The target is a LexA repressor DNA-binding domain-containing protein from Streptomyces.

Target sequence: MSQRPSERQVQIMRALRTWIADHGKGPSVRQLGGLVGLCSTGSVAYQLDRLEAQGLISRSDRPWRSVRLGS

Starting nanobody, numbered sequentially along the chain: QVQLVESGGGSVQPGESLRLSCQASGRNANLVEMAWYRQAPGKQRELVARIFYDGETDYGDSAWGRFTISRDNTRNTVYLQMTSLNVEDTAVYYCNGARLRLGGTFSIESYWGRGTQVTVSS

Here is the predicted structure of the unmutated complex.
């Protein structure tokens, strides 16, 4: 039952959802760091690793593998 | 892959209530956002309500004051409690789910259920 994301992780998920709604495409990892006030890509990567471990974000095995262009 | 299965639809009289359920199943069925949409004959599909993983909600105009969305993250299930139903609520109700994906940039994977019919008639 202790699988609730942290407040920072919820902030990240909301920032991503809002960005995609506003722009029709997702931000880069660096842009995400700027959006949520994280000062390094290492800090962003750590939070993304935790989100992935919780099943709240998935990663493709290749960056361009997503066929949902423009979505 | 995630599958969404709706249940709880049916026929009721005006003024009655229904509770719709939608369960997400499959590998990594933890969806960041879940929602209900509906489509009446001859009309465009419209948002009824959506709920974020942390429980924050957003309601479309059609649901104002009468419907409540909730989710149970331990069961990967979203609910729509509909009260004070009227004939204008007759529609197919669709469950929708969104998962965040990183593949170069961030994107949303969207999943849809088959829908469940709600009919309100006297």
């Amino acid at each position: 039952m202790s699988q609730r994301p942290s407040e920072r992780q919820v902030q990240i998920m909301r920032a991503l959802r809002t960005w995609i709604a506003d722009h029709g495409k997702g931000p880069s990892v660096r842009q995400l760091g700027g959006l949520v006030g994280l000062c390094s890509t290492g800090s962003v990567a750590y939070q993304l690793d935790r989100l992935e471990a919780q099943g709240l974000i998935s990663r493709s095995d290749r960056p361009w593998r997503s066929v949902r262009l423009g979505s | 892959q995630v599958q969404l299965v709706e249940s709880g639809g049916g026929s009721v009289q005006p003024g009655e209530s229904l509770r719709l359920s939608c369960q997400a199943s499959g590998r990594n069925a933890n969806l960041v956002e879940m929602a209900w949409y509906r489509q009446a004959p001859g009309k465009q599909r419209e948002l009824v309500a959506r709920i974020f993983y942390d429980g924050e909600t957003d309601y479309g105009d059609s649901a104002w004051g009468r419907f409540t969305i909730s989710r149970d993250n331990t069961r990967n299930t979203v609910y729509l409690q509909m009260t004070s139903l009227n004939v204008e609520d007759t529609a197919v109700y669709y469950c929708n789910g969104a998962r965040l994906r990183l593949g170069g940039t961030f994107s949303i994977e969207s999943y849809w259920g088959r829908g469940t019919q709600v009919t309100v008639s006297s």

All structures and binding effects described here were predicted by computation, not measured at the bench.

## Step 1: F52E/G103Y

The binder's Phe52, in CDR2, lay against target Met13, Arg14 and Arg17, while Gly103 in CDR3 grazed target Ser60. Predicted binding was far weaker with these edits, and the nanobody could not be placed reliably. Losing the aromatic face may have outweighed any attraction between glutamate and the arginines, though tyrosine could also have disturbed CDR3.

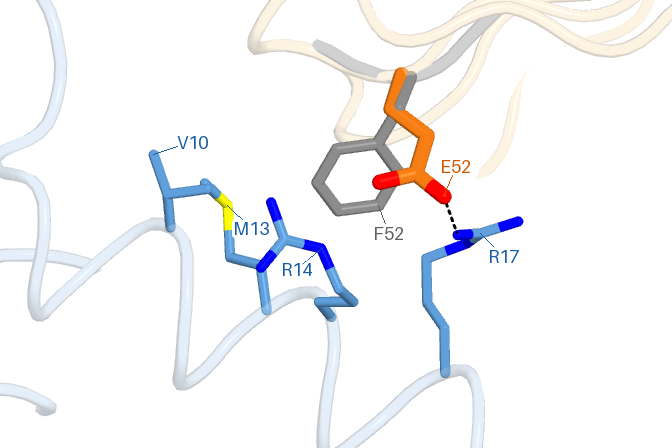
F52E near target Met13, Arg14 and Arg17, with the old side chain gray, the new one orange and target residues blue. These views use one predicted model apiece and draw its polar contacts as dashes; the text goes by what most predictions agree on, which may be fewer bonds.

## Step 2: E33D/F52I

Glu33 in CDR1 formed a salt bridge with target Arg17, which the binder's Phe52 also touched. The pair underperformed in silico and gave no trustworthy complex. Aspartate has less reach and isoleucine lacks a flat ring, so either might have loosened the hold on that arginine.

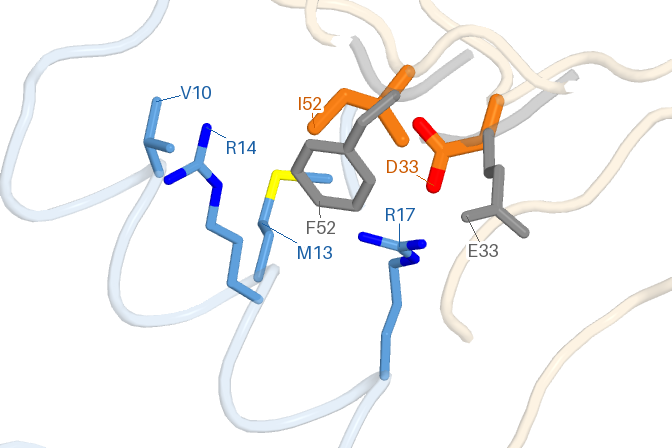
E33D/F52I beside target Met13, Arg14 and Arg17.

## Step 3: G104R/I108L

In CDR3, Gly104 had no lasting contact and Ile108 rested on target Ile20. This design came out ahead in the prediction and became the parent sequence. Leu108 stayed on Ile20, while Arg104 brushed target Ser28. Binder Asn30, Tyr53 and Thr105 gained contacts with target Leu56, Met13 and Ser28, respectively, and binder Leu102 left target Arg59. CDR3 may have seated better, but this step alone could not say which edit mattered.

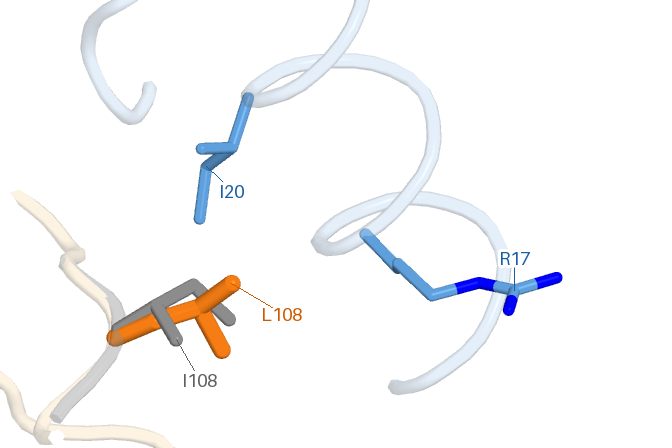
I108L with target Arg17 and Ile20.

## Step 4: F52D/R104G

These edits replaced the binder's Phe52, over target Met13, Arg14 and Arg17, and Arg104, which skimmed target Ser28. By the model, the result was much less likely to bind, and its position was uncertain. The starting design had docked with Gly104, so suspicion fell mainly on exchanging the ring for a small acid.

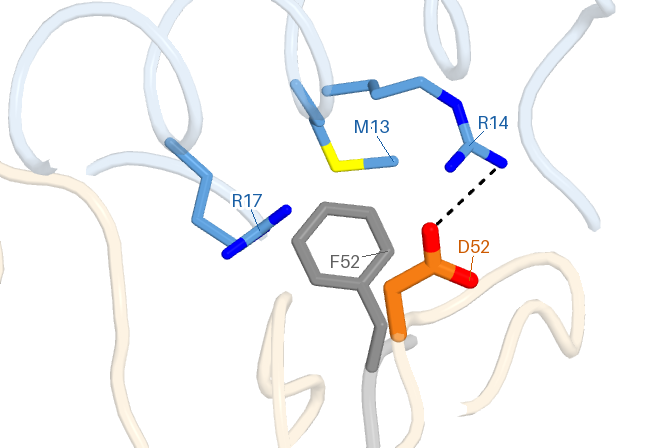
F52D facing target Met13, Arg14 and Arg17.

## Step 5: N28T/L100P

Asn28 in CDR1 touched target Gly55. Leu100 in CDR3 nestled among target Met13, Leu16 and Ile57, with a backbone hydrogen bond to Ser58. The edits were expected to hurt badly. Thr28 lost contact, while Pro100 kept leucine's partners and added target Ile12. The whole binder shifted, costing its Asn30 a hydrogen bond to the backbone of target Gln54 and its Phe52 the contact with target Arg17. Proline's rigid ring may have forced that move.

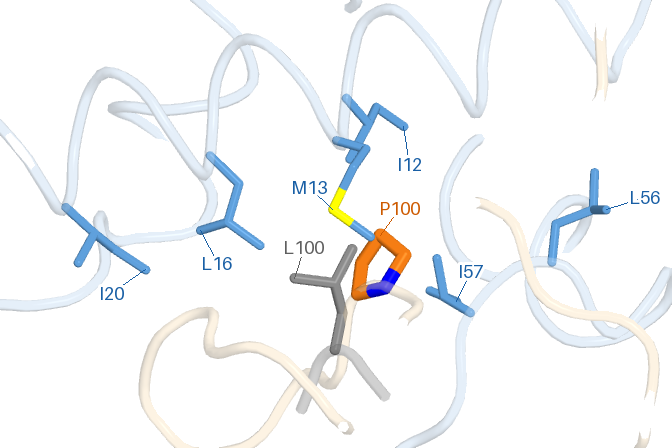
L100P among target Ile12, Met13, Leu16 and Ile57.

## Step 6: D54E

Asp54 in CDR2 touched target Val10 and made a salt bridge with Arg14. Lengthening it weakened predicted binding. Glu54 kept Val10 but lost the bridge, and binder Phe52 and Glu56 no longer nestled against Arg14. Since the charge was unchanged, the shorter acid probably held this arginine in a better position.

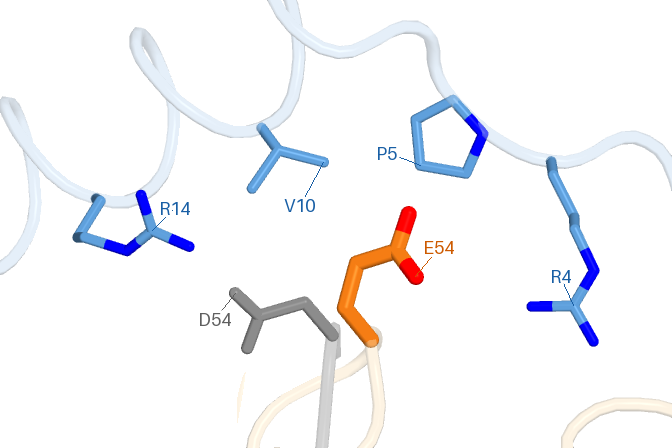
D54E near target Val10 and Arg14.

## Step 7: R50K/F106Y

Arg50 in CDR2 sat near the like-charged target Arg17. Phe106 in CDR3 filled a pocket formed by target Leu16, Pro27, Ser28, Val29, Leu32 and Leu48, its backbone hydrogen-bonded to Gly26 and Pro27. The variant fell far behind in the prediction, with no dependable binding geometry. A hydroxyl would plausibly fit poorly in such a greasy pocket, although the lysine may have contributed.

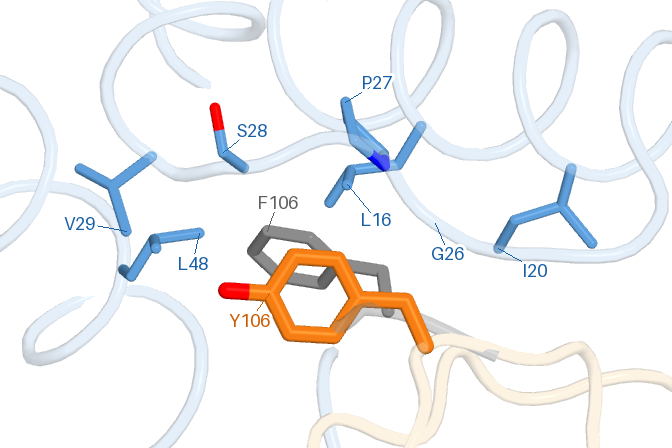
F106Y with target Leu16, Pro27, Val29 and Leu48.

## Step 8: Y111F

Tyr111, at the end of CDR3, had no persistent contact with the target. Predicted binding was essentially unchanged, and the parent sequence stayed. Phe111 made no regular contact either, so the hydroxyl apparently mattered little.

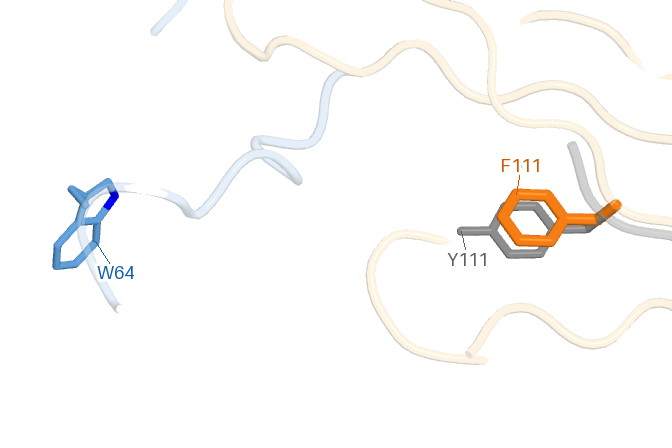
Y111F with target Trp64.

## Step 9: R50K/F52N

The binder's Arg50 was close to target Arg17, and its Phe52 covered target Met13, Arg14 and Arg17. The edited nanobody underperformed in silico. Lys50 preserved the like-charge pairing, Asn52 only grazed Arg17, and binder Glu56 stopped leaning on Arg14. Asparagine probably offered too little surface to replace the ring. Lys50 was compatible with docking here, which pointed toward Tyr106 as the larger problem in step 7.

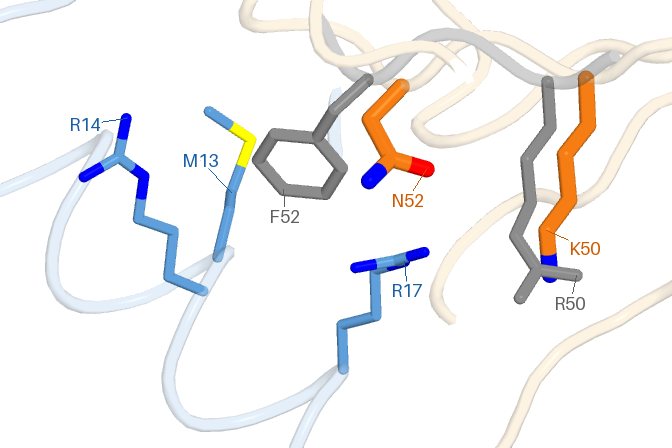
R50K/F52N beside target Met13, Arg14 and Arg17.

## Step 10: L108I

The binder's Leu108, resting on target Ile20, went back to isoleucine. By the model, this made binding less likely. Ile108 touched the same residue, so the contacts did not explain the difference; branching next to the backbone may fit less well. This single reversal supported a real contribution from leucine in step 3.

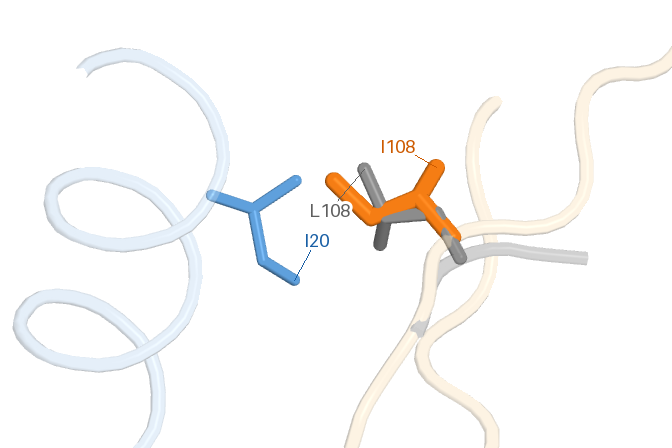
L108I against target Ile20.

## Step 11: R101N/L108M

Arg101 in CDR3 lightly touched target Ser58 and Ser60, and binder Leu108 met target Ile20. The combination was expected to hurt. Asn101 gained a hydrogen bond to Ser58 and Met108 kept Ile20, but binder Leu102 and Thr105 lost target Val29 and Ser28. Poorer seating of the loop may have outweighed both the new bond and the separation of binder Arg50 from target Arg17.

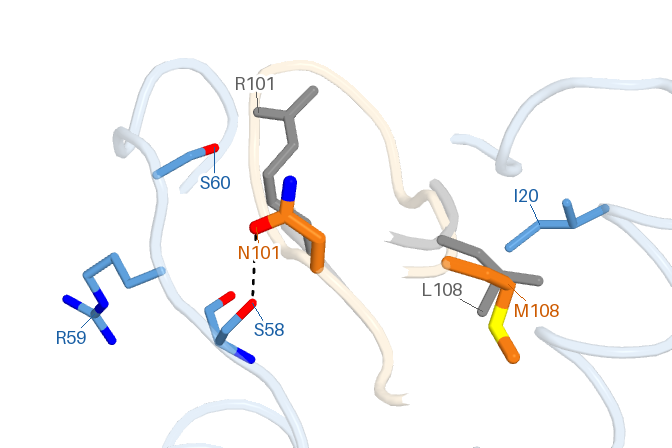
R101N/L108M with target Ile20, Ser58 and Ser60.

## Step 12: N28S/R50F

The binder's Asn28 lay against target Gly55, and its Arg50 was next to target Arg17. Predicted binding was weaker. Ser28 kept Gly55, Phe50 made only glancing contact with Arg17, and binder Arg99 reached target Ser58. Removing an apparent repulsion brought no net benefit in this pairing, for reasons the contacts did not reveal.

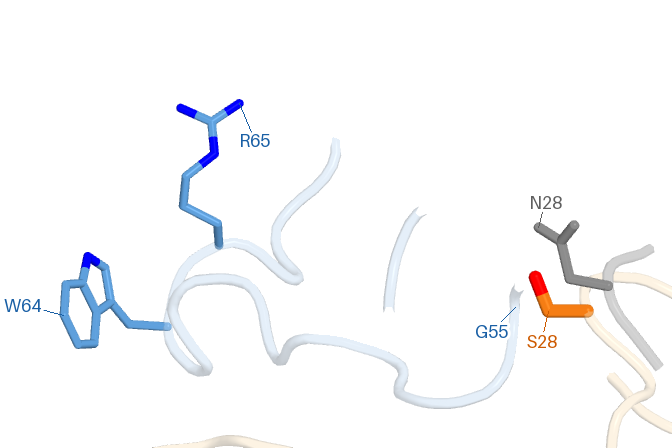
N28S near target Gly55, Trp64 and Arg65.

## Step 13: S107G

Ser107 in CDR3 just brushed target Ile20. The glycine variant came out behind in the prediction, although that faint contact remained. Extra flexibility between the binder's Phe106 and Leu108 might have made the loop costlier to order.

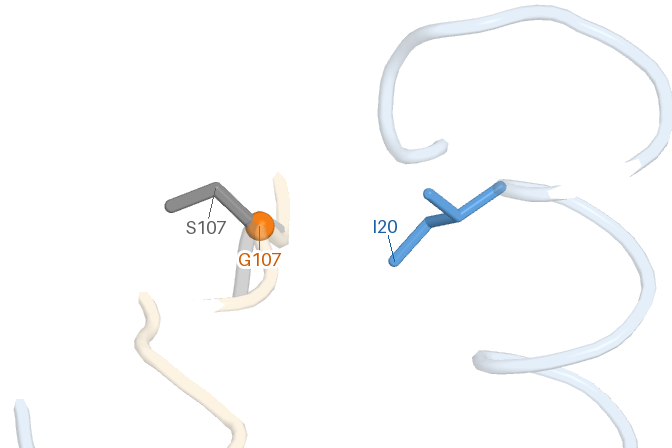
S107G beside target Ile20.

## Step 14: G103T/F106I

The binder's Gly103 skimmed target Ser60, and its Phe106 occupied the pocket lined by target Leu16, Val29, Leu32 and Leu48. This pair underperformed severely in silico and produced no credible placement. Isoleucine may have underfilled the pocket, or threonine may have strained a turn that needs glycine.

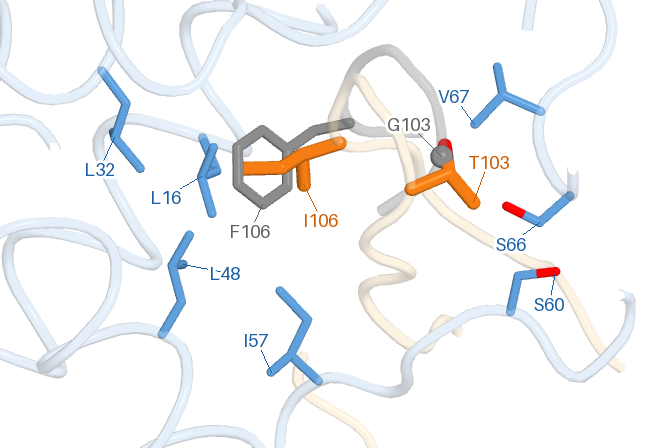
G103T/F106I with target Leu16, Leu32, Leu48 and Ser60.

## Step 15: N28H/Y53I

The binder's Asn28 touched target Gly55, while Tyr53 in CDR2 spanned target Pro5, Met13 and Leu56. The new design was more likely to bind, by the model, and became the parent sequence. His28 lightly met target Gly55 and Ser58; Ile53 kept Met13 and Leu56 but gave up Pro5. A compact hydrophobe may suit this patch, though neither edit was tested alone and the contacts showed no obvious gain.

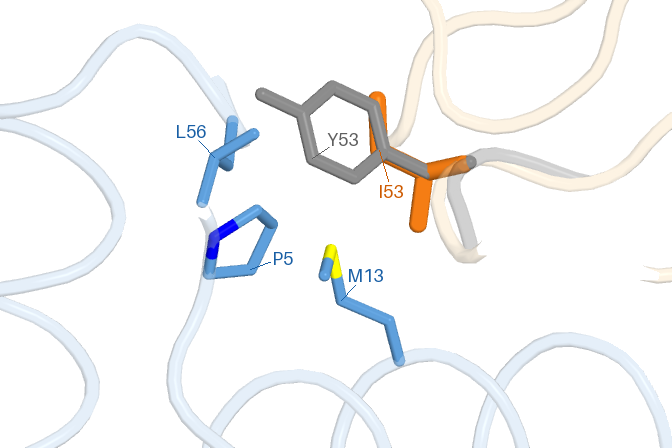
Y53I near target Pro5, Met13 and Leu56.

## Step 16: L100M

The binder's Leu100 sat among target Met13, Leu16 and Ile57, its backbone bonded to Ser58. Methionine outperformed it in silico and was carried forward. Met100 kept those interactions and reached target Ile20. Binder Leu108 also gained target Arg17, while binder Ile53 left Met13. The longer, flexible side chain probably filled this hydrophobic groove more completely without the displacement seen in the proline variant.

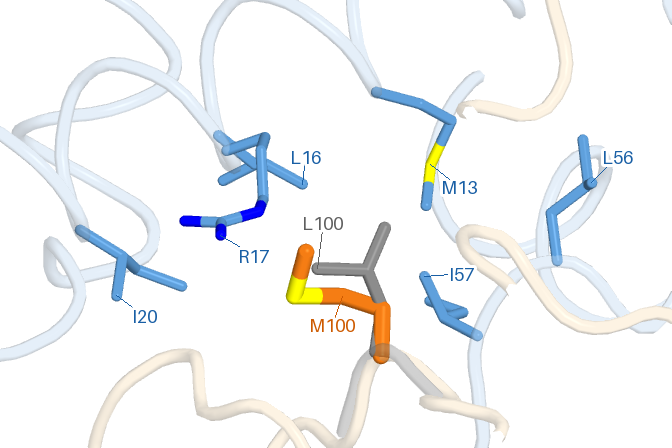
L100M among target Met13, Leu16, Ile20 and Ile57.

## Step 17: L102I

Leu102 in CDR3 lay against target Val29 and Arg59, with backbone hydrogen bonds to Ser58 and Ser60. Predicted binding was much weaker with isoleucine. Ile102 retained all of these, and only the contact between binder Leu108 and target Arg17 disappeared, which hardly explained so large a drop. Branching near the backbone may have strained the loop.

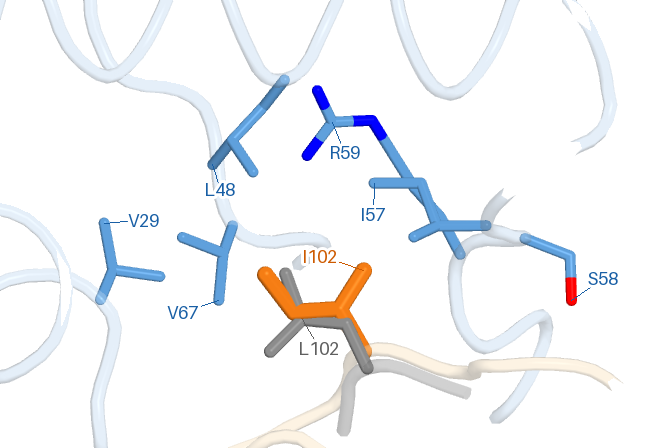
L102I with target Val29, Ser58 and Arg59.

## What this target wants

The best design was the one from step 16, carrying N28H/Y53I/L100M/G104R/I108L. Its predicted binding was far stronger than that of the starting nanobody, with moderate confidence in the modelled interface.

Final sequence: QVQLVESGGGSVQPGESLRLSCQASGRHANLVEMAWYRQAPGKQRELVARIFIDGETDYGDSAWGRFTISRDNTRNTVYLQMTSLNVEDTAVYYCNGARMRLGRTFSLESYWGRGTQVTVSS

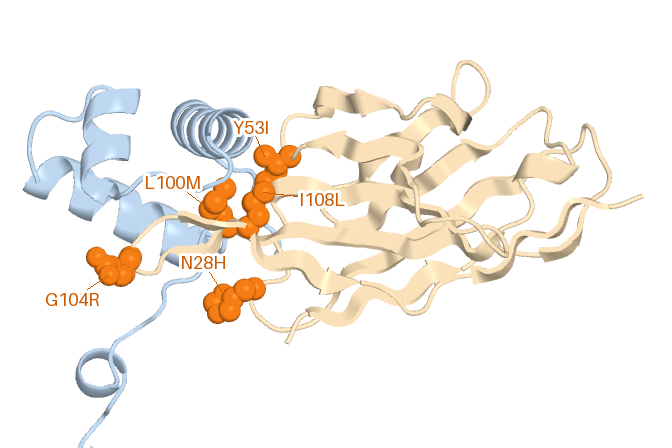
The final complex, with the target pale blue, the binder pale orange and side chains that differ from the start as orange spheres.

The predictions favor a CDR3 that combines well-shaped hydrophobic side chains with backbone hydrogen bonds to target Gly26, Pro27, Ser58 and Ser60. On the binder, that means phenylalanine at 106 for the pocket around target Leu16, Leu32 and Leu48, methionine at 100 for the groove from Met13 to Ile20, and leucines at 102 and 108 against target Val29 and Ile20.

Along the target helix bearing Met13, Arg14 and Arg17, they favor the binder's Phe52 flanked by acids: Glu33 for Arg17, and Asp54 and Glu56 for Arg14. Binder Val32 adds contact with Met13, and Asn30 bonds to the backbone of target Gln54. His28 and Ile53 were favored as a pair, while position 111 accepted either aromatic residue tried.

The clearest edits to avoid, by the model, are isoleucine at binder position 102 or 108, glutamate at 54 and glycine at 107. Every design that replaced binder Phe52, Phe106, Gly103 or Arg50, or put proline at 100, also had weaker predicted binding, although each carried a second edit that may share the blame.